User: The target is a DUF4143 domain-containing protein from Prevotellaceae, and the sequence may be only one domain of it. Target sequence: MGKPRQNTWYGLAFERICMLHIPQIKKRLGIEQIYTEYYSWRSKCSTPAAQIDLLIERADHLINLCEIKYSQSPYTITKEEELHIRTRMADFVEETGVRHGILPTLITTFGIRPNAHSAIAQVQLTMDDLFDDMG
The binder is a nanobody of 121 residues, numbered here sequentially along its chain. Starting sequence: DVQLQESGGGSVQAGGSLTLSCTASGLDFSTTSMGWYRQAPGKERELIATIFVNGAAYYKDSVQGRFIITRDNTGDNTKSTVTLQMNRLKPEDTAVYYCNTFDIRTLTSTWGQGTRVTVSS

In silico complex, binder last:
């Protein structure tokens, strides 16, 4: 379960890049000036264990529940991925008991291709957002 | 059955105000957040505001400071009215506005039929 497939190391590299650029993520979320805490989460109850790449817990009583997705083109959210994101969100709330408002946030390399499932990405960031002067 | 009824759309000149309303029933509003999305012609549907069960509100940057979301639930949480006060409207706010519910415990989401807002210069 926890071992990446050989072709997923680009995804792990992108995750690391996101973790190194938290200040830029906060800037794009408009939360530079409020207290935040950051962590990842793994379910202790679900099988297979649900995992969330990055949670940004904010002093304004919201949590950005971040999913980090590498792709070589705009990311397509399938029906199955939408359900997976909803389920991880529900598992997190049930297991932790948090009362924060939860904002599903997708951080992708090249953005999200709009479709019937893309509304789950309520907040969207791209790799360009991580680099102040990329354009 | 889940029912969402949107109202308040229409035409207004730039700088004007409109109030959208969404009355929802058929859900448990003690666990359901409510929000507004909008979709301009040829554009992606985008989340513009959410009101959470804890009372916190989220706003997209483009509407922050101009739009105000509020919510009033019945005491038994079987009905909810969410309101979007839209001030200092701009032509780029022209879109169909959709009320949306999301219940984090049941993993369900329901959409309204949409109400059209047109802002002319």
């Amino acid at each position: 379960m926890g071992k990446p497939r050989q072709n997923t190391w680009y995804g792990l590299a992108f995750e690391r890049i996101c973790m190194l650029h938290i200040p830029q993520i906060k800037k794009r979320l408009g939360i530079e000036q409020i207290y935040t805490e950051y962590y990842s989460w793994r379910s202790k109850c679900s099988t297979p264990a649900a995992q969330i790449d990055l949670l940004i817990e904010r002093a304004d009583h919201l949590i950005n529940l971040c999913e980090i997705k590498y792709s070589q083109s705009p990311y397509t959210i399938t029906k199955e991925e939408e359900l997976h994101i909803r389920t991880r969100m529900a598992d997190f709330v049930e297991e932790t008991g948090v009362r924060h408002g939860i904002l599903p946030t997708l951080i992708t390399t090249f953005g999200i291709r709009p479709n019937a499932h893309s509304a789950i990405a309520q907040v969207q960031l791209t790799m360009d957002d991580l680099f102040d002067d990329m354009g | 059955d889940v029912q969402l009824q949107e109202s308040g759309g229409g035409s207004v000149q730039a700088g004007g105000s409109l109030t959208l309303s969404c009355t929802a029933s058929g859900l448990d509003f003690s666990t359901t957040s409510m929000g507004w999305y909008r979709q301009a012609p040829g554009k992606e549907r985008e989340l513009i505001a959410t009101i959470f069960v804890n009372g916190a509100a989220y706003y997209k940057d483009s509407v922050q400071g101009r739009f105000i979301i509020t919510r009033d639930n019945t005491g038994d949480n079987t009905k909810s009215t969410v309101t979007l006060q839209m001030n200092r409207l701009k032509p780029e706010d022209t879109a169909v506005y959709y009320c949306n519910t999301f219940d984090i415990r049941t993993l369900t989401s329901t959409w309204g039929q949409g109400t059209r807002v047109t802002v002319s210069s």
Where does the nanobody sit, and what holds it there?

Expert: The target site combines helix residues (Leu83, Arg86, Thr87, Met89, Ala90, Val93, Ala119, Ile120), strand residues (His61, Leu62, Gly101, Ile102, Leu103, Val123) and loop residues such as Asp60, Arg99, Pro114 and Gln122. It is largely nonpolar, with exposed backbone and one prominent arginine. In the starting model, the binder's Phe52 covers target Leu62, Gly101, Ile102 and Leu103, while its Asn54 side chain hydrogen-bonds to the backbone of His61 and Arg99. Binder Tyr58 lies against Leu103 and Val123, and CDR3 residues Phe102, Ile104 and Leu107 face the helices. All of this, structures and binding outcomes alike, is computed; nothing here has been measured.

User: Start with T31I in CDR1. Thr31 has no steady contact with the target. In the computational model, does T31I tighten or loosen the complex?

Expert: It tightens the predicted complex, so T31I is carried forward as the current lead. Ile31 still touches nothing steadily. Elsewhere, binder Phe102 leaves target Arg86 and Met89 for Gln122, and Ala56 loses Leu62. These contacts don't explain the gain.

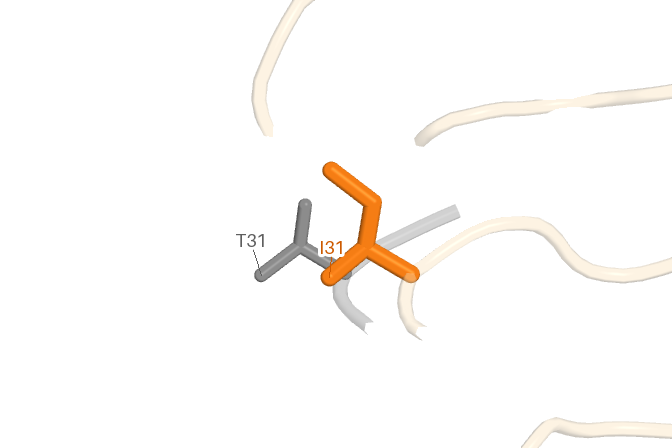
T31I in close-up, with the old side chain gray and the new one orange; target residues would be blue, but none is close enough to be drawn. Each close-up shows one of several predicted models, with close polar atoms joined by dashes; the text goes by what most predictions agree on, which may be fewer bonds.

User: Next is I104L, in CDR3. In the current lead, Ile104 packs against target Ile102. Does I104L compromise binding relative to the current lead?

Expert: Yes, the model predicts weaker binding, and the lead keeps Ile104. Leu104 reaches target Met89 instead of Ile102. Phe102 returns to Arg86 and Met89, giving up Gln122, and the Tyr37 side chain hydrogen-bonds to the backbone of Ala119. The two side chains are equal in size and both nonpolar, so the contacts leave the drop unexplained.

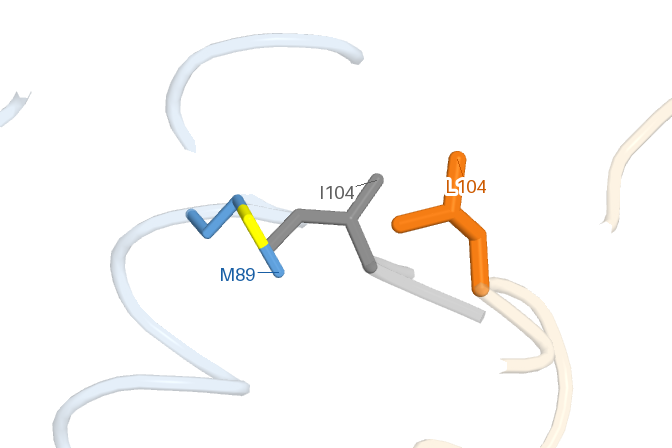
I104L in close-up, with target Met89 drawn.

User: What about F102Y? Phe102, also in CDR3, lies against target Pro104 and Gln122. Should F102Y be avoided?

Expert: Yes, predicted binding drops, and Phe102 stays. Tyr102 turns to Arg86, packing and hydrogen-bonding there, and also touches Met89; binder Ile104 gains Met89 too. One possible reason is that burying the added polar hydroxyl costs more than its new hydrogen bond repays.

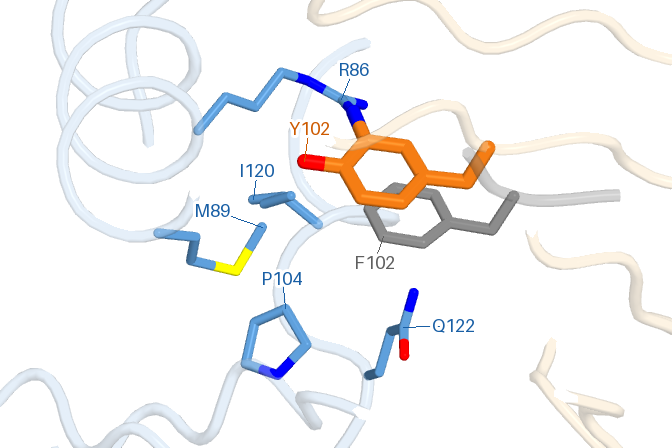
F102Y in close-up, with target Arg86, Met89, Pro104, Ile120 and Gln122 drawn.

User: The next variant pairs F52T with F102N. In CDR2, Phe52 covers target Leu62, Gly101, Ile102 and Leu103; Phe102 touches Pro104 and Gln122. Can I order F52T with F102N without worrying about losing binding?

Expert: No, binding likely drops, and by a large margin in the model. Neither substitution is kept. The prediction doesn't settle on a reliable placement, so there are no new contacts to interpret. Swapping two aromatic rings for smaller, polar side chains probably sacrifices nonpolar burial, but the pair doesn't show which loss matters more.

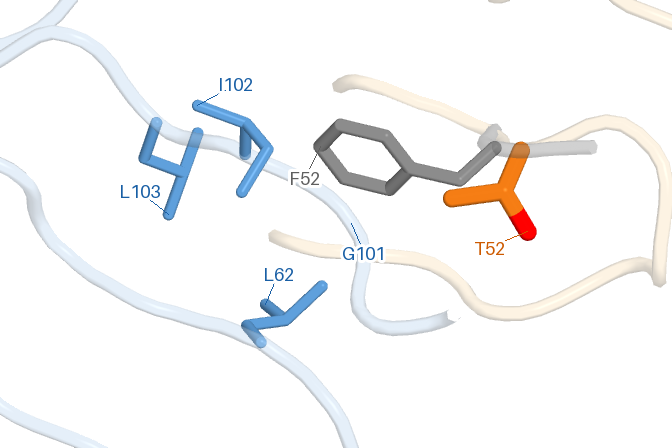
F52T in close-up, laid onto the earlier design's pose, with target Leu62, Gly101, Ile102 and Leu103 drawn.

User: Now I104M together with T106K. Ile104 packs against target Ile102, and Thr106 only grazes Arg86. Is complex formation with the target favoured or disfavoured by this pair?

Expert: Disfavoured, according to the model, so the lead is unchanged. Met104 spreads over Leu62, Gly101, Ile102 and Leu103, with a backbone-to-backbone hydrogen bond to Ile102, while Lys106 finds no steady partner. The binder shifts: Phe52 loses Gly101 and Ile102, and Asn54 trades its bond to the His61 backbone for one to Asp60. Glu44 gains Asn115 and Glu46 gains Pro114. Perhaps the longer methionine displaces Phe52, though lysine's charge near Arg86 could also hurt.

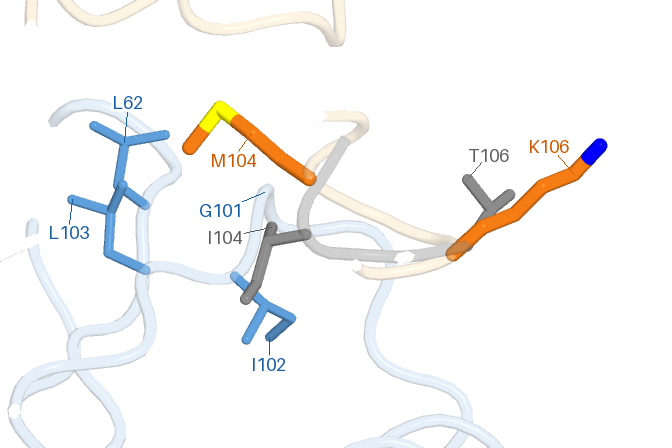
I104M and T106K in close-up, with target Leu62, Gly101, Ile102 and Leu103 drawn.

User: Consider F102M with L107I. Phe102 touches target Pro104 and Gln122, and Leu107 packs against Arg86 and Ile120. True or false: this variant would outperform the current lead in binding the target.

Expert: False; it is predicted to underperform badly, and neither substitution is kept. Met102 holds only Gln122, and Ile107 makes just light contact with Glu82 and Arg86 as the pose moves. Lost nonpolar contact with Pro104 and Ile120 is a likely contributor, but the two changes can't be separated.

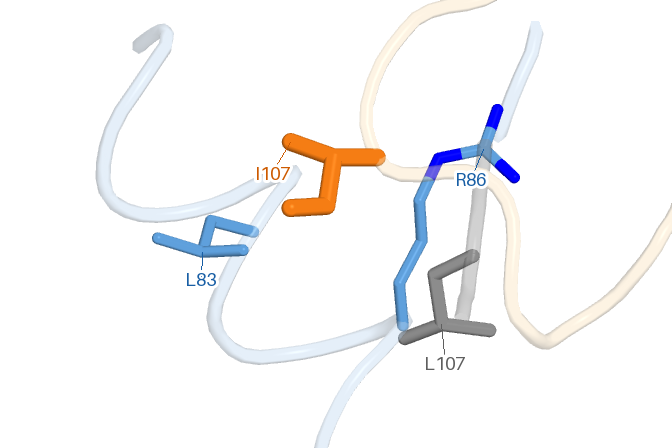
L107I in close-up, with target Leu83 and Arg86 drawn.

User: Take Y58R with L107F. Tyr58, in CDR2, lies on target Leu103 and Val123; Leu107 packs against Arg86 and Ile120. In the computational model, does the pair tighten or loosen the complex?

Expert: It loosens the modelled complex severely, so both residues stay as they were. Arg58 keeps Val123 but loses Leu103, and its side chain hydrogen-bonds to the backbone of target Arg28. Phe107 packs on Met89, Ala90 and Ile102, with its own backbone bonded to Arg86. Trp111 gains Ala119, but in the shifted pose Phe52 loses Ile102 and Asn54 loses the Arg99 backbone. A charged side chain probably suits the nonpolar Leu103 and Val123 poorly, although L107F may share the blame.

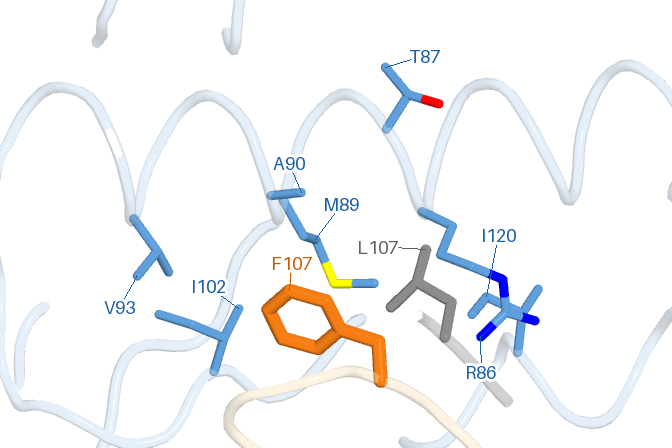
L107F in close-up, with target Arg86, Thr87, Met89, Ala90, Val93, Ile102 and Ile120 drawn.

User: Back to position 102, now with F102T alone. Phe102 touches target Pro104 and Gln122. Does F102T compromise binding relative to the current lead?

Expert: No, it is predicted to match it, and the lead still carries Phe102. Thr102 only brushes Gln122. That suggests the aromatic ring contributes little in this particular pose.

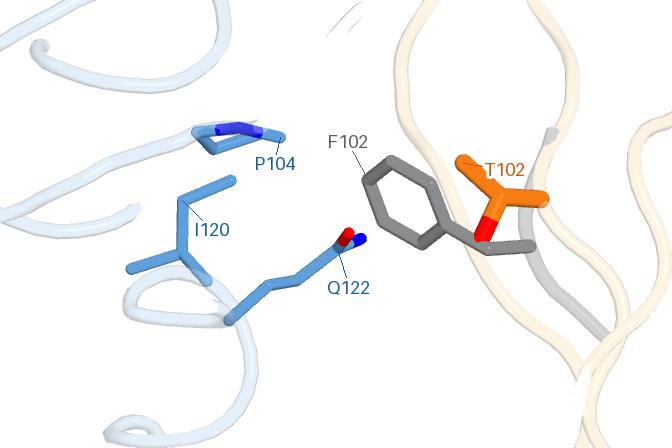
F102T in close-up, with target Pro104, Ile120 and Gln122 drawn.

User: Next, Y58L with F102M. Tyr58 covers target Leu103 and Val123, and Phe102 touches Pro104 and Gln122. Should this pair be avoided?

Expert: Yes, predicted binding falls steeply, and the lead is untouched. The model gives no dependable placement, so the new contacts are unknown. Leucine lacks tyrosine's ring and hydroxyl, which may matter at 58, but F102M changes alongside it.

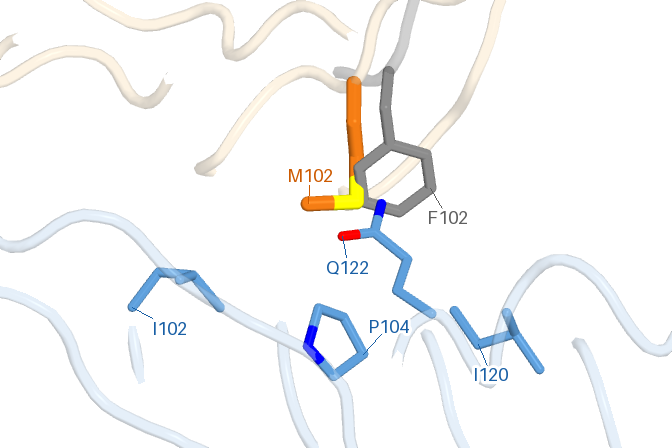
F102M in close-up, with target Ile102, Pro104, Ile120 and Gln122 drawn.

User: And F102L by itself, again replacing the contacts with target Pro104 and Gln122? Can I order F102L without worrying about losing binding?

Expert: No, the model expects binding to drop, and Phe102 remains. Leu102 makes only a light touch on Gln122. Thr102 does much the same yet ties with the lead, so lost contact alone doesn't explain this result.

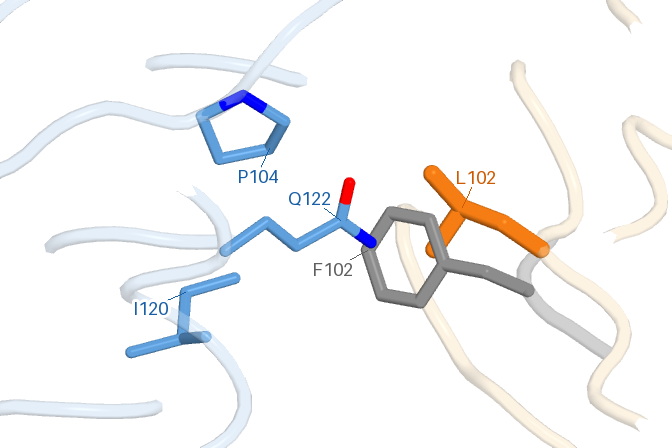
F102L in close-up, with target Pro104, Ile120 and Gln122 drawn.

User: Now Y58E with L107Q. Tyr58 sits on target Leu103 and Val123, and Leu107 on Arg86 and Ile120. Is complex formation favoured or disfavoured by the pair?

Expert: Strongly disfavoured in the model, so neither is adopted. Again no trustworthy placement emerges from which to read contacts. Both replacements are polar, and glutamate is charged, a probable mismatch for the nonpolar residues here. The separate contributions remain unknown.

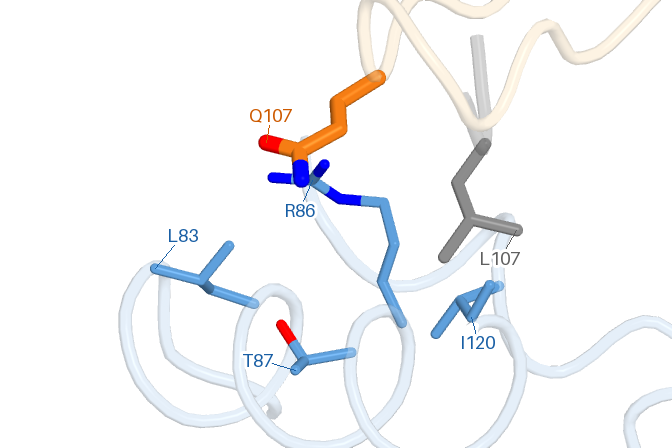
L107Q in close-up, laid onto the earlier design's pose, with target Leu83, Arg86, Thr87 and Ile120 drawn.

User: Try two tyrosines, I104Y with L107Y. Ile104 packs against target Ile102, and Leu107 against Arg86 and Ile120. True or false: this variant would outperform the current lead in binding the target.

Expert: False; it is predicted to fall far short, and the lead stands. Tyr104 moves to Met89, while Tyr107 packs on Arg86 and Ala90 and bonds to Arg86 through its backbone. Phe102 exchanges Gln122 for Met89, and Trp111 gains Ala119. With so many contacts present, they don't account for the size of the loss; crowding from two larger side chains is only a possibility.

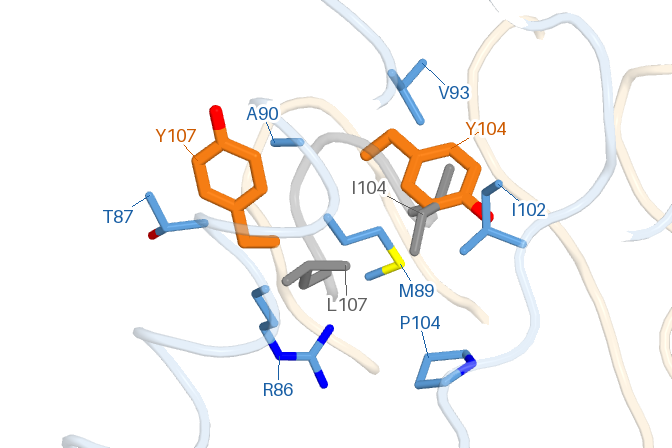
I104Y and L107Y in close-up, with target Arg86, Thr87, Met89, Ala90, Val93, Ile102 and Pro104 drawn.

User: N54F changes one CDR2 residue. The Asn54 side chain hydrogen-bonds to the backbone of target His61 and Arg99. In the computational model, does N54F tighten or loosen the complex?

Expert: It loosens the modelled complex greatly, and Asn54 is retained. Phe54 packs on Arg99, but both hydrogen bonds disappear. Phenylalanine's side chain cannot make such bonds, which probably explains much of the loss. As a single substitution, this is a relatively clean comparison.

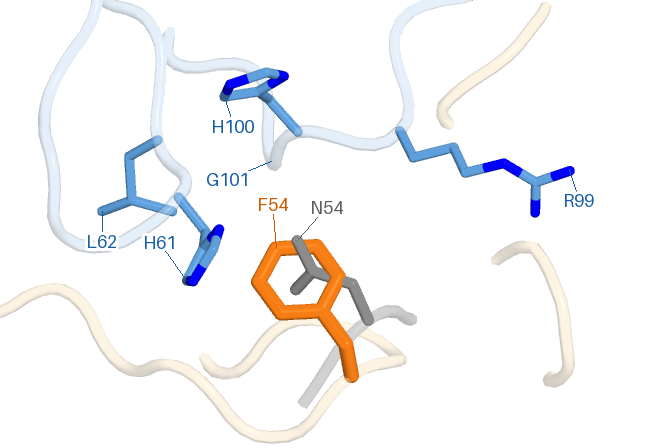
N54F in close-up, with target His61, Leu62, Arg99, His100 and Gly101 drawn.

User: The next variant joins D28I in CDR1 to L107W in CDR3. Asp28 has no steady target contact; Leu107 packs against Arg86 and Ile120. Does the pair compromise binding relative to the current lead?

Expert: No, it's a predicted improvement, and both substitutions join T31I in the new lead. Ile28 still touches nothing steadily, whereas Trp107 packs on Arg86, Met89, Pro104 and Ile120. Ala56 gains His61 and Leu62, and Ile104 gains Val93. Tryptophan's large nonpolar surface plausibly helps, but D28I could contribute too.

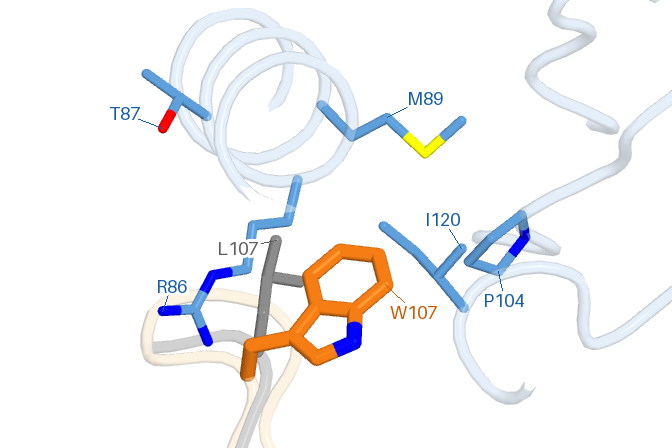
L107W in close-up, with target Arg86, Thr87, Met89, Pro104 and Ile120 drawn.

User: From that lead, consider Y58F with W107V. Tyr58 lies on target Leu103 and Val123, and Trp107 covers Arg86, Met89, Pro104 and Ile120. Should this pair be avoided?

Expert: Not necessarily; it's predicted to be neutral, and the lead keeps Tyr58 and Trp107. Phe58 preserves both old contacts, while Val107 keeps only Arg86 and Ile104 loses Ile102. Tyr37 now packs on Ala119 and hydrogen-bonds to its backbone and to Gln122. Those gains may offset the smaller side chain at 107.

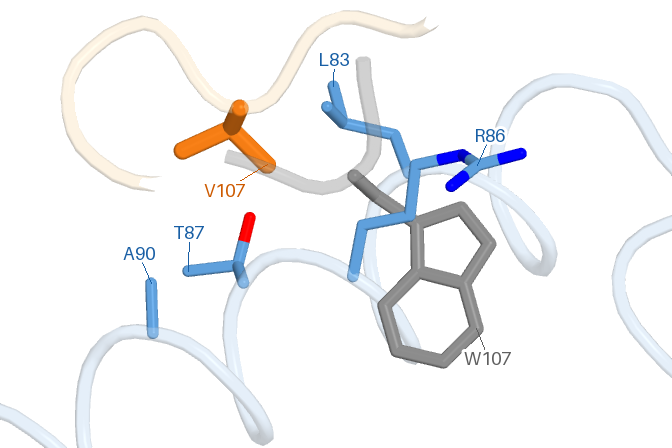
W107V in close-up, with target Leu83, Arg86, Thr87 and Ala90 drawn.

User: Now I104L with W107L. Ile104 packs against target Val93 and Ile102, and Trp107 against Arg86, Met89, Pro104 and Ile120. Can I order this pair without worrying about losing binding?

Expert: Yes, binding should improve, according to the model, and both substitutions are carried forward. Leu104 packs on Met89 and Ala90, and Leu107 on Leu83 and Arg86. Tyr37 gains packing on Ala119 plus hydrogen bonds to its backbone and to Gln122. Two compact nonpolar side chains may fit together better here, but the pair doesn't separate their effects.

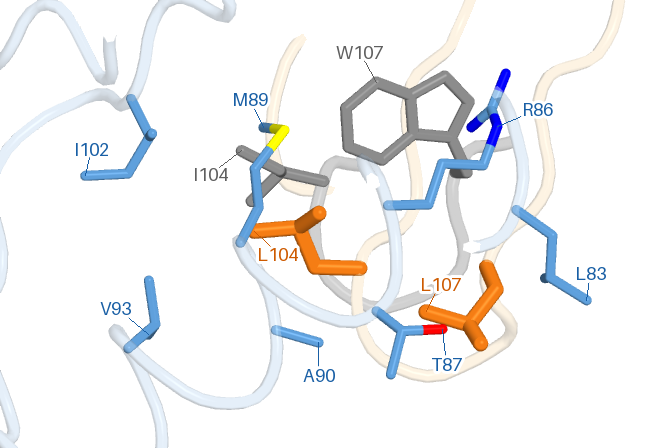
I104L and W107L in close-up, with target Leu83, Arg86, Thr87, Met89, Ala90, Val93 and Ile102 drawn.

User: Which design comes out best, and what does this target want from a binder?

Expert: This last variant is the overall best, predicted to be far better than the start. Position 107 is back to its original leucine, so the net changes are D28I, T31I and I104L. Final sequence: DVQLQESGGGSVQAGGSLTLSCTASGLIFSITSMGWYRQAPGKERELIATIFVNGAAYYKDSVQGRFIITRDNTGDNTKSTVTLQMNRLKPEDTAVYYCNTFDLRTLTSTWGQGTRVTVSS

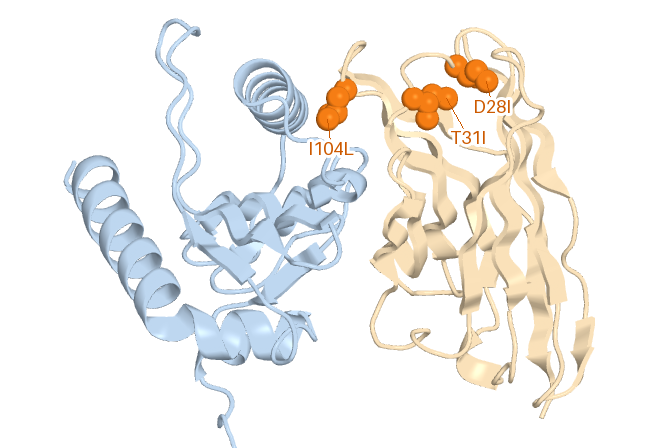
The whole final complex, with the target pale blue, the binder pale orange and the side chains that differ from the start shown as orange spheres.

User: And the lessons, position by position?

Expert: The clearest is at 54: the predictions favor asparagine, whose side chain bonds to the backbone of target His61 and Arg99, over a phenylalanine that cannot. At 52, they favor keeping the phenylalanine over Leu62, Gly101, Ile102 and Leu103, though F52T is only seen beside F102N. At 58, an aromatic residue looks suitable against Leu103 and Val123. Phenylalanine appears in a neutral pair, while arginine, leucine and glutamate all appear in pairs that fare far worse.

In CDR3, 104 and 107 seem to work together and favor nonpolar side chains. I104L loses ground in the first lead but belongs to the best design, which differs from that losing variant only by D28I. Context therefore matters, even from a residue without steady contacts. At 107, leucine and tryptophan both appear in leads; isoleucine, phenylalanine, glutamine and tyrosine appear only in losing pairs. Phenylalanine is the safer choice at 102: threonine ties, but tyrosine and leucine lose. Lysine at 106, near Arg86, is a doubtful choice.

The framework helps too, with Tyr37 reaching Ala119 and Gln122. Isoleucine at 31 is favored for reasons the contacts don't reveal. Overall, the predictions favor nonpolar side chains against the helices and strands, hydrogen bonding where backbone is exposed, and avoiding charge opposite Leu103 and Val123.